The binder covers an extended stretch near the N-terminus of its target, a putative addiction module antidote protein from Hyphomicrobiales, together with the helices that follow. This surface mixes aromatic and small aliphatic side chains with several acidic ones.

Target sequence: MTIKTIPYDPADDLTDEQDQVEFLAEAFASGDQKFIAAALGAVARARGMSMIAEKAGVTRPALYKALSEAGDPQLSTLLGVVHALGLRLAVEPLAHSAE

The starting design is a 74-residue minibinder that meets this surface mainly through its second and third helices and the long loop between them.

Starting sequence: ESEREREIRIIEEMIRIFERNGKKLFAKLLKKALERKKKDPEIVINPLSEDSKFRYIMEKLLGDDEDFKKLLKQ

Here is the predicted structure of the unmutated complex.
């Protein structure tokens, strides 16, 4: 019997912390909520979802749902996850049309 | 073309598309996935499936790439 399709999860290949940071940087630079939530979810799964949920102060099921592409995490959850990953958010000016 | 051969071709094409679009990290991730698939010929990995945790990300990164759009229609 042939093994059927396994849903690809980038968390399986995000084993290097520098790759994890670069992955998140791409997501945040996109400005896309679904991409950001999914990217945080992938890195959290790569690091250990139970540990990240504990540090962020939420249950594992709540964290999984919040960090799916369909999720809309509260700001407190977003910040808790970022801090649990050992990171901080910073803001930079966007380039704008020079016209 | 067998299903396994088609899936490898899709992953290889995705790697080229990511590289062409300057997305080296994402090409690296798919290269790792391809290695796992080559190592076990019975494993089926489809990054374009609707239930893939990567499909939305690819659509956001590559959405205007014409070769990527063609792959989605397969």
């Amino acid at each position: 019997m042939t093994i059927k399709t396994i849903p690809y999860d980038p968390a399986d290949d995000l084993t290097d912390e520098q790759d994890q940071v670069e992955f998140l940087a791409e997501a945040f630079a996109s400005g896309d909520q679904k991409f950001i939530a999914a990217a945080l979810g992938a890195v959290a799964r790569a690091r250990g979802m139970s540990m990240i949920a504990e540090k962020a102060g939420v249950t594992r099921p709540a964290l999984y749902k919040a960090l799916s592409e369909a999720g809309d995490p509260q700001l407190s959850t977003l910040l808790g996850v970022v801090h649990a990953l050992g990171l901080r958010l910073a803001v930079e000016p966007l380039a704008h049309s020079a016209e | 073309e067998s299903e396994r051969e088609r899936e490898i071709r899709i992953i290889e094409e995705m790697i080229r598309i990511f590289e062409r679009n300057g997305k080296k990290l994402f090409a690296k991730l798919l290269k790792k996935a391809l290695e796992r698939k080559k190592k076990d010929p019975e494993i089926v990995i489809n990054p374009l499936s609707e239930d893939s945790k990567f499909r939305y990300i690819m659509e956001k990164l590559l959405g205007d790439d014409e070769d990527f759009k063609k792959l989605l229609k397969q």

All structures and outcomes here are computed estimates of the interface, and none has been checked by experiment. Each step makes substitutions in the baseline, the best binder design so far, and is compared with it.

## Step 1: Positions 54 and 61

Phe54→Tyr + Leu61→Tyr is predicted to be deleterious. Tyr54 keeps the contacts with target Tyr8 and Pro10, while Tyr61 stays against target Glu26 and Phe35 and adds a hydrogen bond to the glutamate. Binder Lys32 trades a hydrogen bond to target Thr15 for a salt bridge with Asp19. These contacts do not explain the decline.

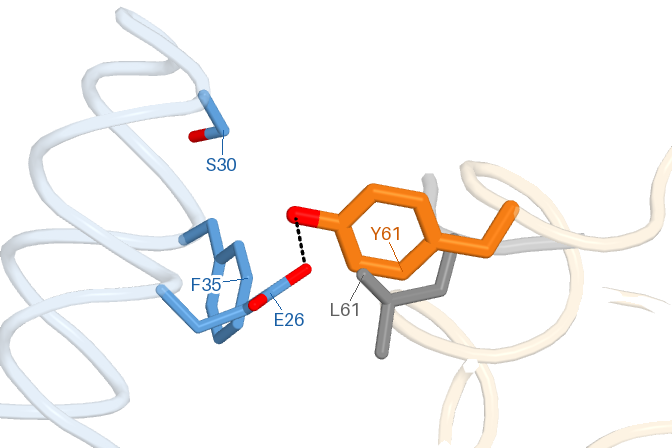
Leu61→Tyr beside target Glu26, Ser30 and Phe35, with the old side chain gray, the new one orange and target residues blue. These views use one predicted model apiece and draw its polar contacts as dashes; the text goes by what most predictions agree on, which may be fewer bonds.

## Step 2: Position 25

Leu25→Ile is predicted to be neutral and is not kept. Either isomer lies against target Asp19, Glu22 and Phe23, suggesting that this site on the second helix accepts different branching patterns.

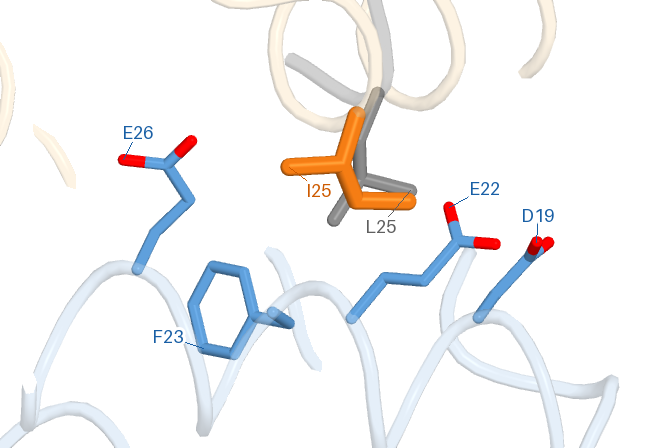
Leu25→Ile with target Asp19, Glu22, Phe23 and Glu26.

## Step 3: Positions 7 and 23

Glu7→Arg + Lys23→Glu ranks level with the baseline, which stands. Arg7, in the first helix, only grazes target Thr5. At loop position 23, a salt bridge with target Glu26 gives way to neighbouring negative charges. New contacts elsewhere, including a backbone hydrogen bond between binder Asn46 and target Ile6, may offset that cost.

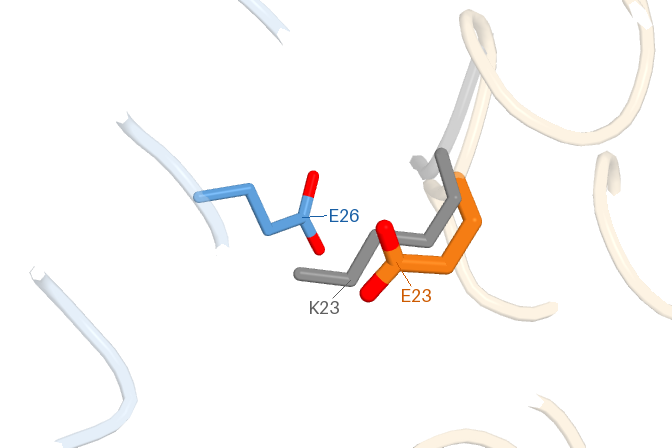
Lys23→Glu beside target Glu26.

## Step 4: Positions 29 and 51

Leu29→Lys + Asp51→Gly is predicted to be severely damaging. In the baseline, Leu29 sits among target Asp13, Leu14 and Phe23, and the loop residue Asp51 touches target Pro7. The variant cannot be placed reliably on the target, so its contacts are unknown. Burying a charge at 29 is a plausible cause, although glycine may also loosen the loop.

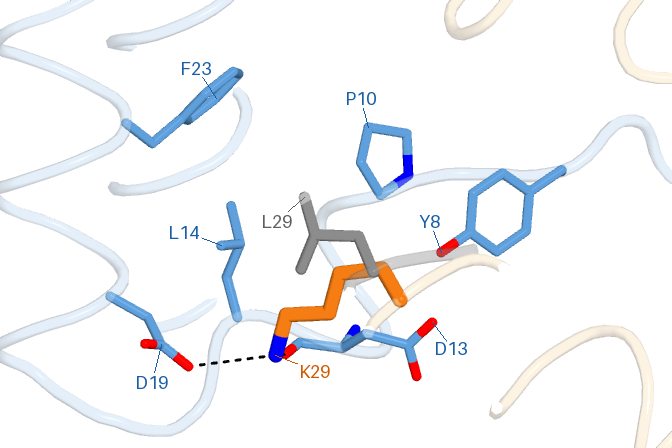
Leu29→Lys among target Tyr8, Asp13, Leu14 and Phe23.

## Step 5: Positions 29 and 44

Leu29→Lys + Val44→Glu ranks far lower. Val44 normally rests against target Lys4 and Thr5, but again no dependable arrangement of the complex emerges. Lys29 is common to this step and the previous one, which suggests, without isolating the effect, that position 29 needs a hydrophobic side chain.

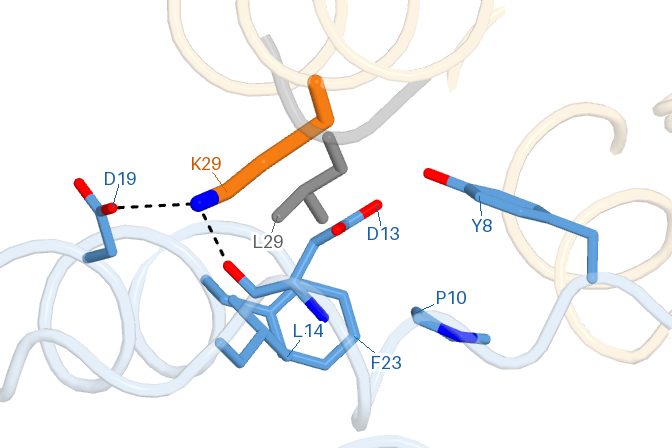
Leu29→Lys with target Pro10, Leu14, Asp19 and Phe23.

## Step 6: Positions 52 and 54

For Ser52→Phe + Phe54→Val, the predicted effect is negative. Ser52 hydrogen-bonds to the backbone of target Tyr8, whereas Phe52 lies against target Lys34 and Glu69. The smaller Val54 still reaches Tyr8 but loses target Pro10, and binder Lys53 loses its backbone hydrogen bond to Tyr8. Either substitution could be loosening the fit around this tyrosine.

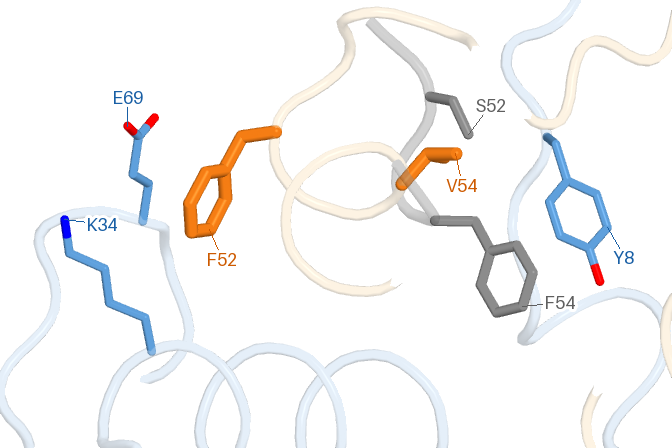
Ser52→Phe + Phe54→Val with target Tyr8, Lys34 and Glu69, the old binder overlaid on the new pose.

## Step 7: Positions 54 and 57

Phe54→Tyr + Ile57→Leu ranks lower. Both third-helix positions keep their target partners, Tyr8 and Pro10 for 54 and Phe35 for 57, so the contacts offer no explanation. Tyr54 also features in step 1, hinting that its hydroxyl suits this site poorly, though it is never tested alone.

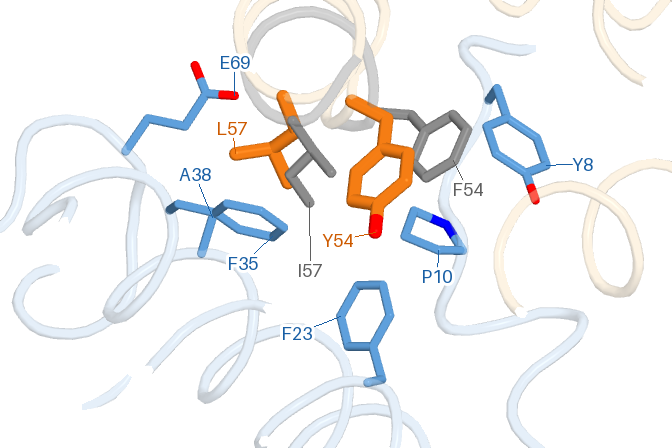
Phe54→Tyr + Ile57→Leu with target Tyr8, Pro10, Phe23 and Phe35.

## Step 8: Positions 30 and 32

Leu30→Tyr + Lys32→Glu is predicted to be strongly deleterious. Tyr30 preserves the contact with target Tyr8. Lys32 hydrogen-bonds to target Thr15 and the backbone of Asp13, whereas Glu32 loses these bonds and brings a negative charge close to target Asp13 and Asp19. Repulsion is the likely problem, although the bulkier tyrosine may contribute.

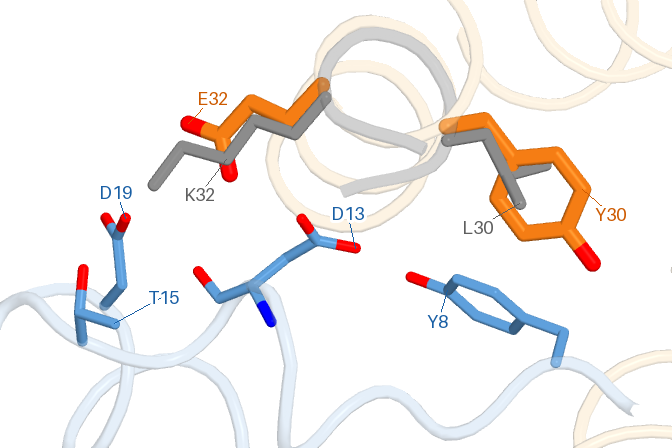
Leu30→Tyr + Lys32→Glu with target Tyr8, Asp13, Thr15 and Asp19.

## Step 9: Positions 25 and 60

Leu25→Val + Lys60→Ile is predicted to be tolerated, without displacing the baseline. Val25 meets the same target residues as leucine. Ile60 stays against target Asp32 and Phe35 but cannot form the salt bridge with the aspartate, so that charge pair appears dispensable.

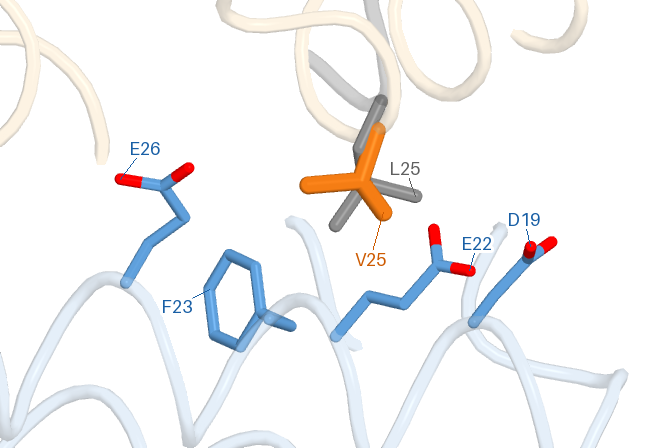
Leu25→Val with target Asp19, Glu22, Phe23 and Glu26.

## Step 10: Position 7

Glu7→Leu leaves the ranking essentially unchanged and is not adopted. The glutamate has no persistent partner, and leucine merely brushes target Thr5. As in step 3, the long binder loop gains contacts with target Ile6, including the Asn46 backbone hydrogen bond, without a net predicted benefit.

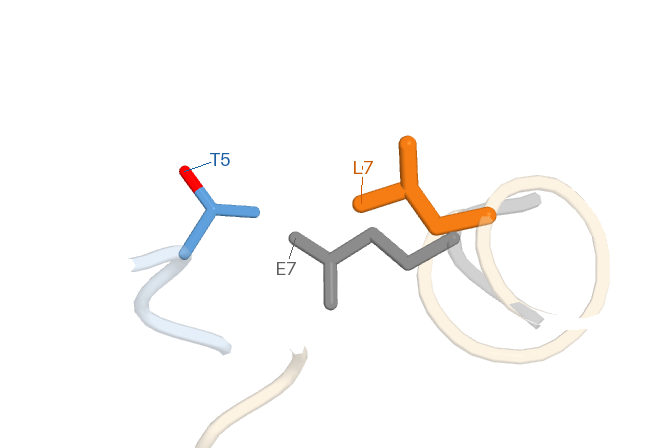
Glu7→Leu near target Thr5.

## Step 11: Positions 36 and 57

The predicted effect of Arg36→Ala + Ile57→His is negative. Alanine removes the salt bridge with target Asp13. Histidine extends the reach of position 57 from target Phe35 to Phe23 and Ala38 as well, but puts a polar ring in nonpolar surroundings. Either change could account for the decline.

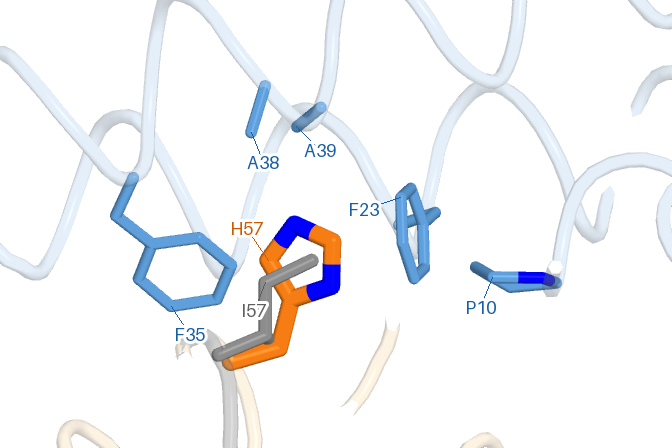
Ile57→His with target Phe23, Phe35, Ala38 and Ala39.

## Step 12: Position 53

Lys53→Ala is predicted to be beneficial and becomes the baseline. At the start of the third helix, lysine touches target Asp9 and Arg45 and shares a backbone hydrogen bond with Tyr8, whereas alanine contacts target Glu69. In the binder loop, Ser49 replaces Asp51 against target Pro7, and Asn46 bonds to the backbone of target Ile6. That bond also appears in neutral steps, so removing a long, positive side chain from beside Arg45 may matter more.

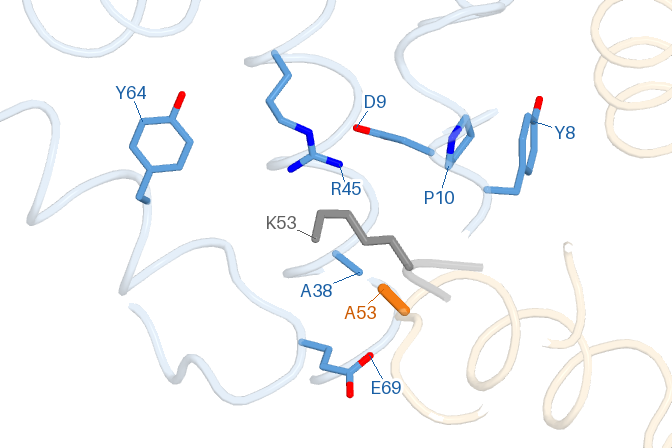
Lys53→Ala with target Tyr8, Asp9, Arg45 and Glu69.

## Step 13: Position 46

Asn46→Pro ranks lower than the new baseline. Proline touches target Pro7, but the backbone hydrogen bond with target Ile6 disappears, as does the contact between binder Ser49 and Pro7. With no amide hydrogen and a constrained backbone, proline probably disrupts the pairing of the two chains at this position.

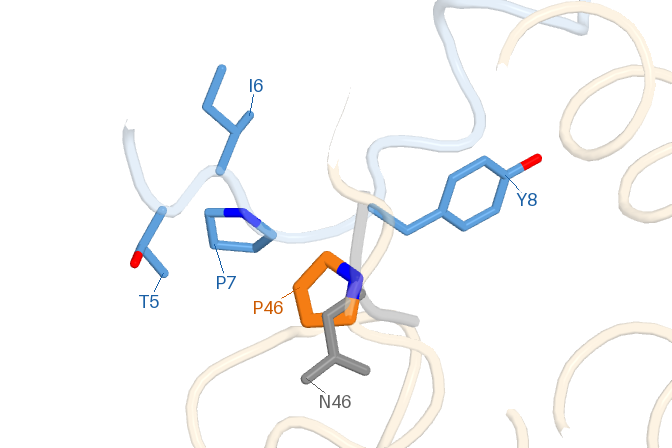
Asn46→Pro along target Thr5, Ile6, Pro7 and Tyr8.

## Step 14: Positions 33 and 64

Ala33→Lys + Asp64→Gly is predicted to be highly damaging. Lys33 retains the contact with target Tyr8 and even adds salt bridges to Asp12 and Asp13, but a backbone hydrogen bond from binder Leu29 to Tyr8 is lost. Position 64 has no lasting target contact in either form. A charge crowded against the tyrosine, or a more flexible loop at 64, may outweigh the new salt bridges.

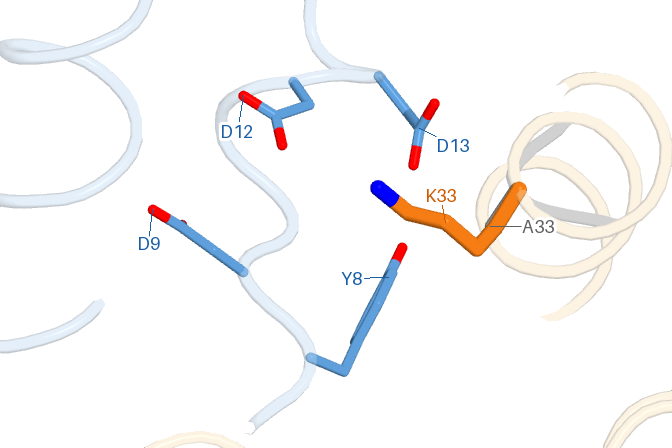
Ala33→Lys with target Tyr8, Asp9, Asp12 and Asp13.

## Step 15: Positions 25 and 57

Leu25→Ile + Ile57→Met is predicted to be advantageous, and both substitutions join Ala53 in the baseline. Ile25 keeps the partners of leucine. Where Ile57 meets only target Phe35, the longer, flexible methionine also reaches Phe23, Ala38 and Ala39. Since Leu25→Ile alone is neutral on the earlier baseline, the gain probably comes from methionine filling this hydrophobic patch without the polarity of histidine.

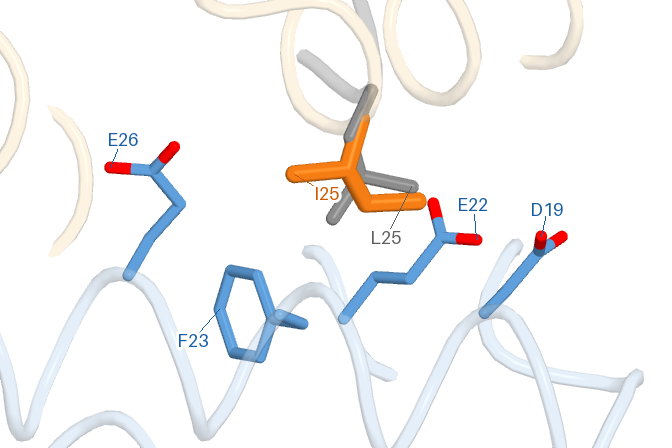
Leu25→Ile beside target Asp19, Glu22, Phe23 and Glu26.

## Step 16: Position 44

Val44→Ala is predicted to be neutral, so valine stays. In the current baseline it lies against target Ile3 and Thr5, while alanine makes only glancing contact with target Ile6. The valine side chain therefore seems to contribute little.

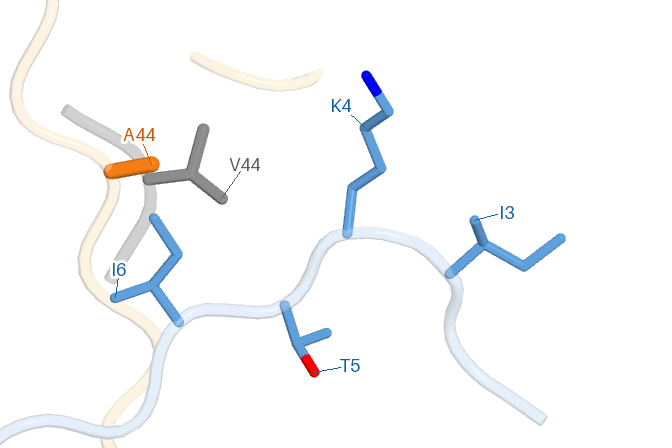
Val44→Ala with target Ile3, Lys4, Thr5 and Ile6.

## Step 17: Positions 44 and 60

Val44→Ser + Lys60→His ranks about the same and is not carried forward. Serine gives up the valine contacts and just skims target Thr5 and Ile6. His60 remains against target Asp32 and Phe35 without the salt bridge, consistent with step 9.

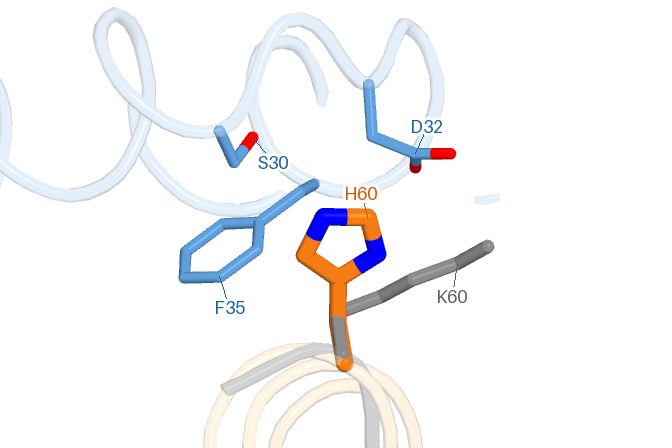
Lys60→His with target Ser30, Asp32 and Phe35.

## Step 18: Positions 33 and 44

Ala33→Ile + Val44→Pro ranks higher, and both enter the baseline. Ile33 offers target Tyr8 a larger nonpolar surface than alanine does. Position 44 shifts from target Ile3 and Thr5 to Ile6, which proline touches and engages in a backbone hydrogen bond, presumably through its carbonyl. Binder Ile45 also gains Ile6, while binder Leu29 takes over from Leu30 against Tyr8 but loses its hydrogen bond there. Better cover of the tyrosine, a stiffer loop, or both could explain the gain.

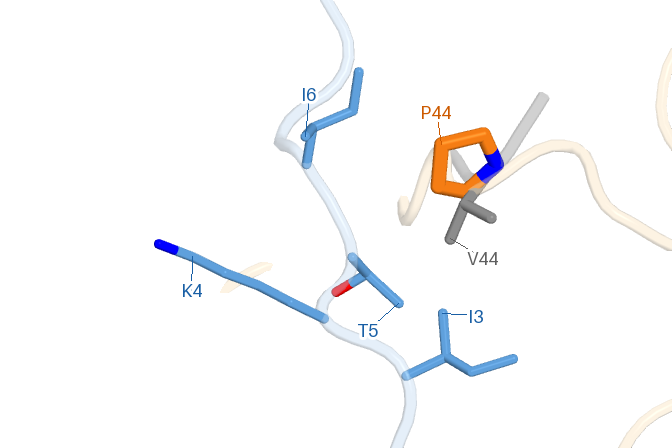
Val44→Pro with target Ile3, Lys4, Thr5 and Ile6.

## Step 19: Positions 16 and 60

Arg16→Lys + Lys60→Val is predicted to be tolerated, and the baseline is unchanged. Neither residue at 16, in the first helix, engages the target consistently. Val60 keeps the contacts with target Asp32 and Phe35, and the salt bridge is again lost at no evident cost.

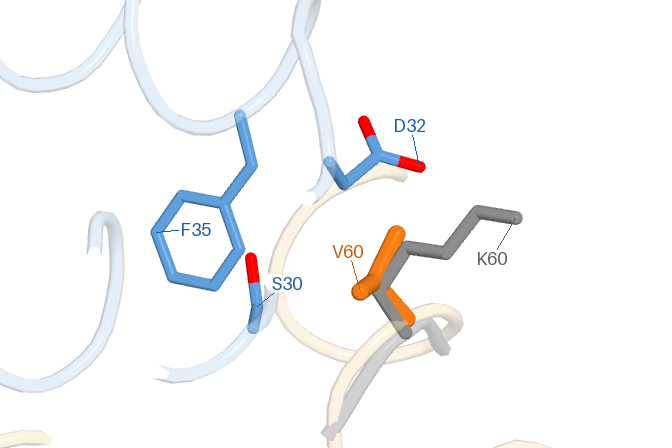
Lys60→Val with target Ser30, Asp32 and Phe35.

## The resulting design and the target's preferences

The best design overall is that of step 18, which carries Leu25→Ile + Ala33→Ile + Val44→Pro + Lys53→Ala + Ile57→Met. It ranks far higher than the starting design, and its interface is predicted with confidence.

Final sequence: ESEREREIRIIEEMIRIFERNGKKIFAKLLKKILERKKKDPEIPINPLSEDSAFRYMMEKLLGDDEDFKKLLKQ

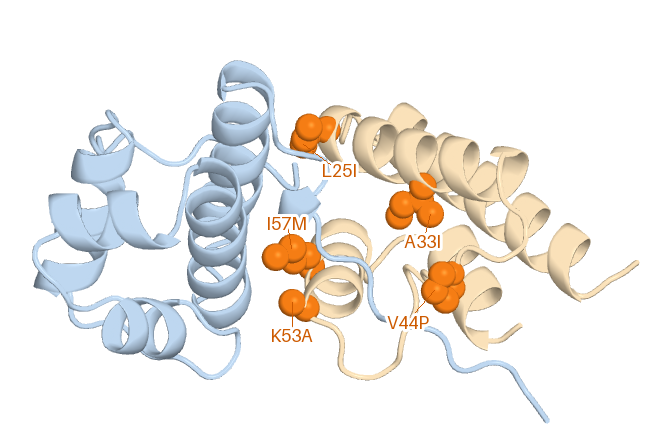
The final complex, with the target pale blue, the binder pale orange and side chains that differ from the start shown as orange spheres.

The predictions favor a nonpolar binder face over target Tyr8, Phe23 and Phe35. Binder Leu29, Ile33 and Phe54 surround the tyrosine, while binder Phe26 and Met57 span the two phenylalanines and Leu61 adds cover at Phe35. A long, flexible hydrophobic residue appears to suit position 57, and alanine is preferred to lysine at 53. Designs with lysine at 29 or 33 rank far lower, and those with tyrosine or valine at 54, or histidine or leucine at 57, also lose ground, although each is seen only alongside another substitution.

Along the target's N-terminal stretch, the favored design pairs its backbone with Ile6 through binder positions 44 and 46. Proline fits at 44 but is best avoided at 46. Facing target Asp13 and Asp19, the predictions support keeping binder Lys32 and Arg36, with the unvaried Lys28 alongside, and argue especially against an acidic residue at 32. There is more freedom at binder position 25, which accepts leucine, isoleucine or valine, and at 60, where isoleucine, histidine and valine are all predicted to be tolerated while maintaining contact with target Asp32 and Phe35.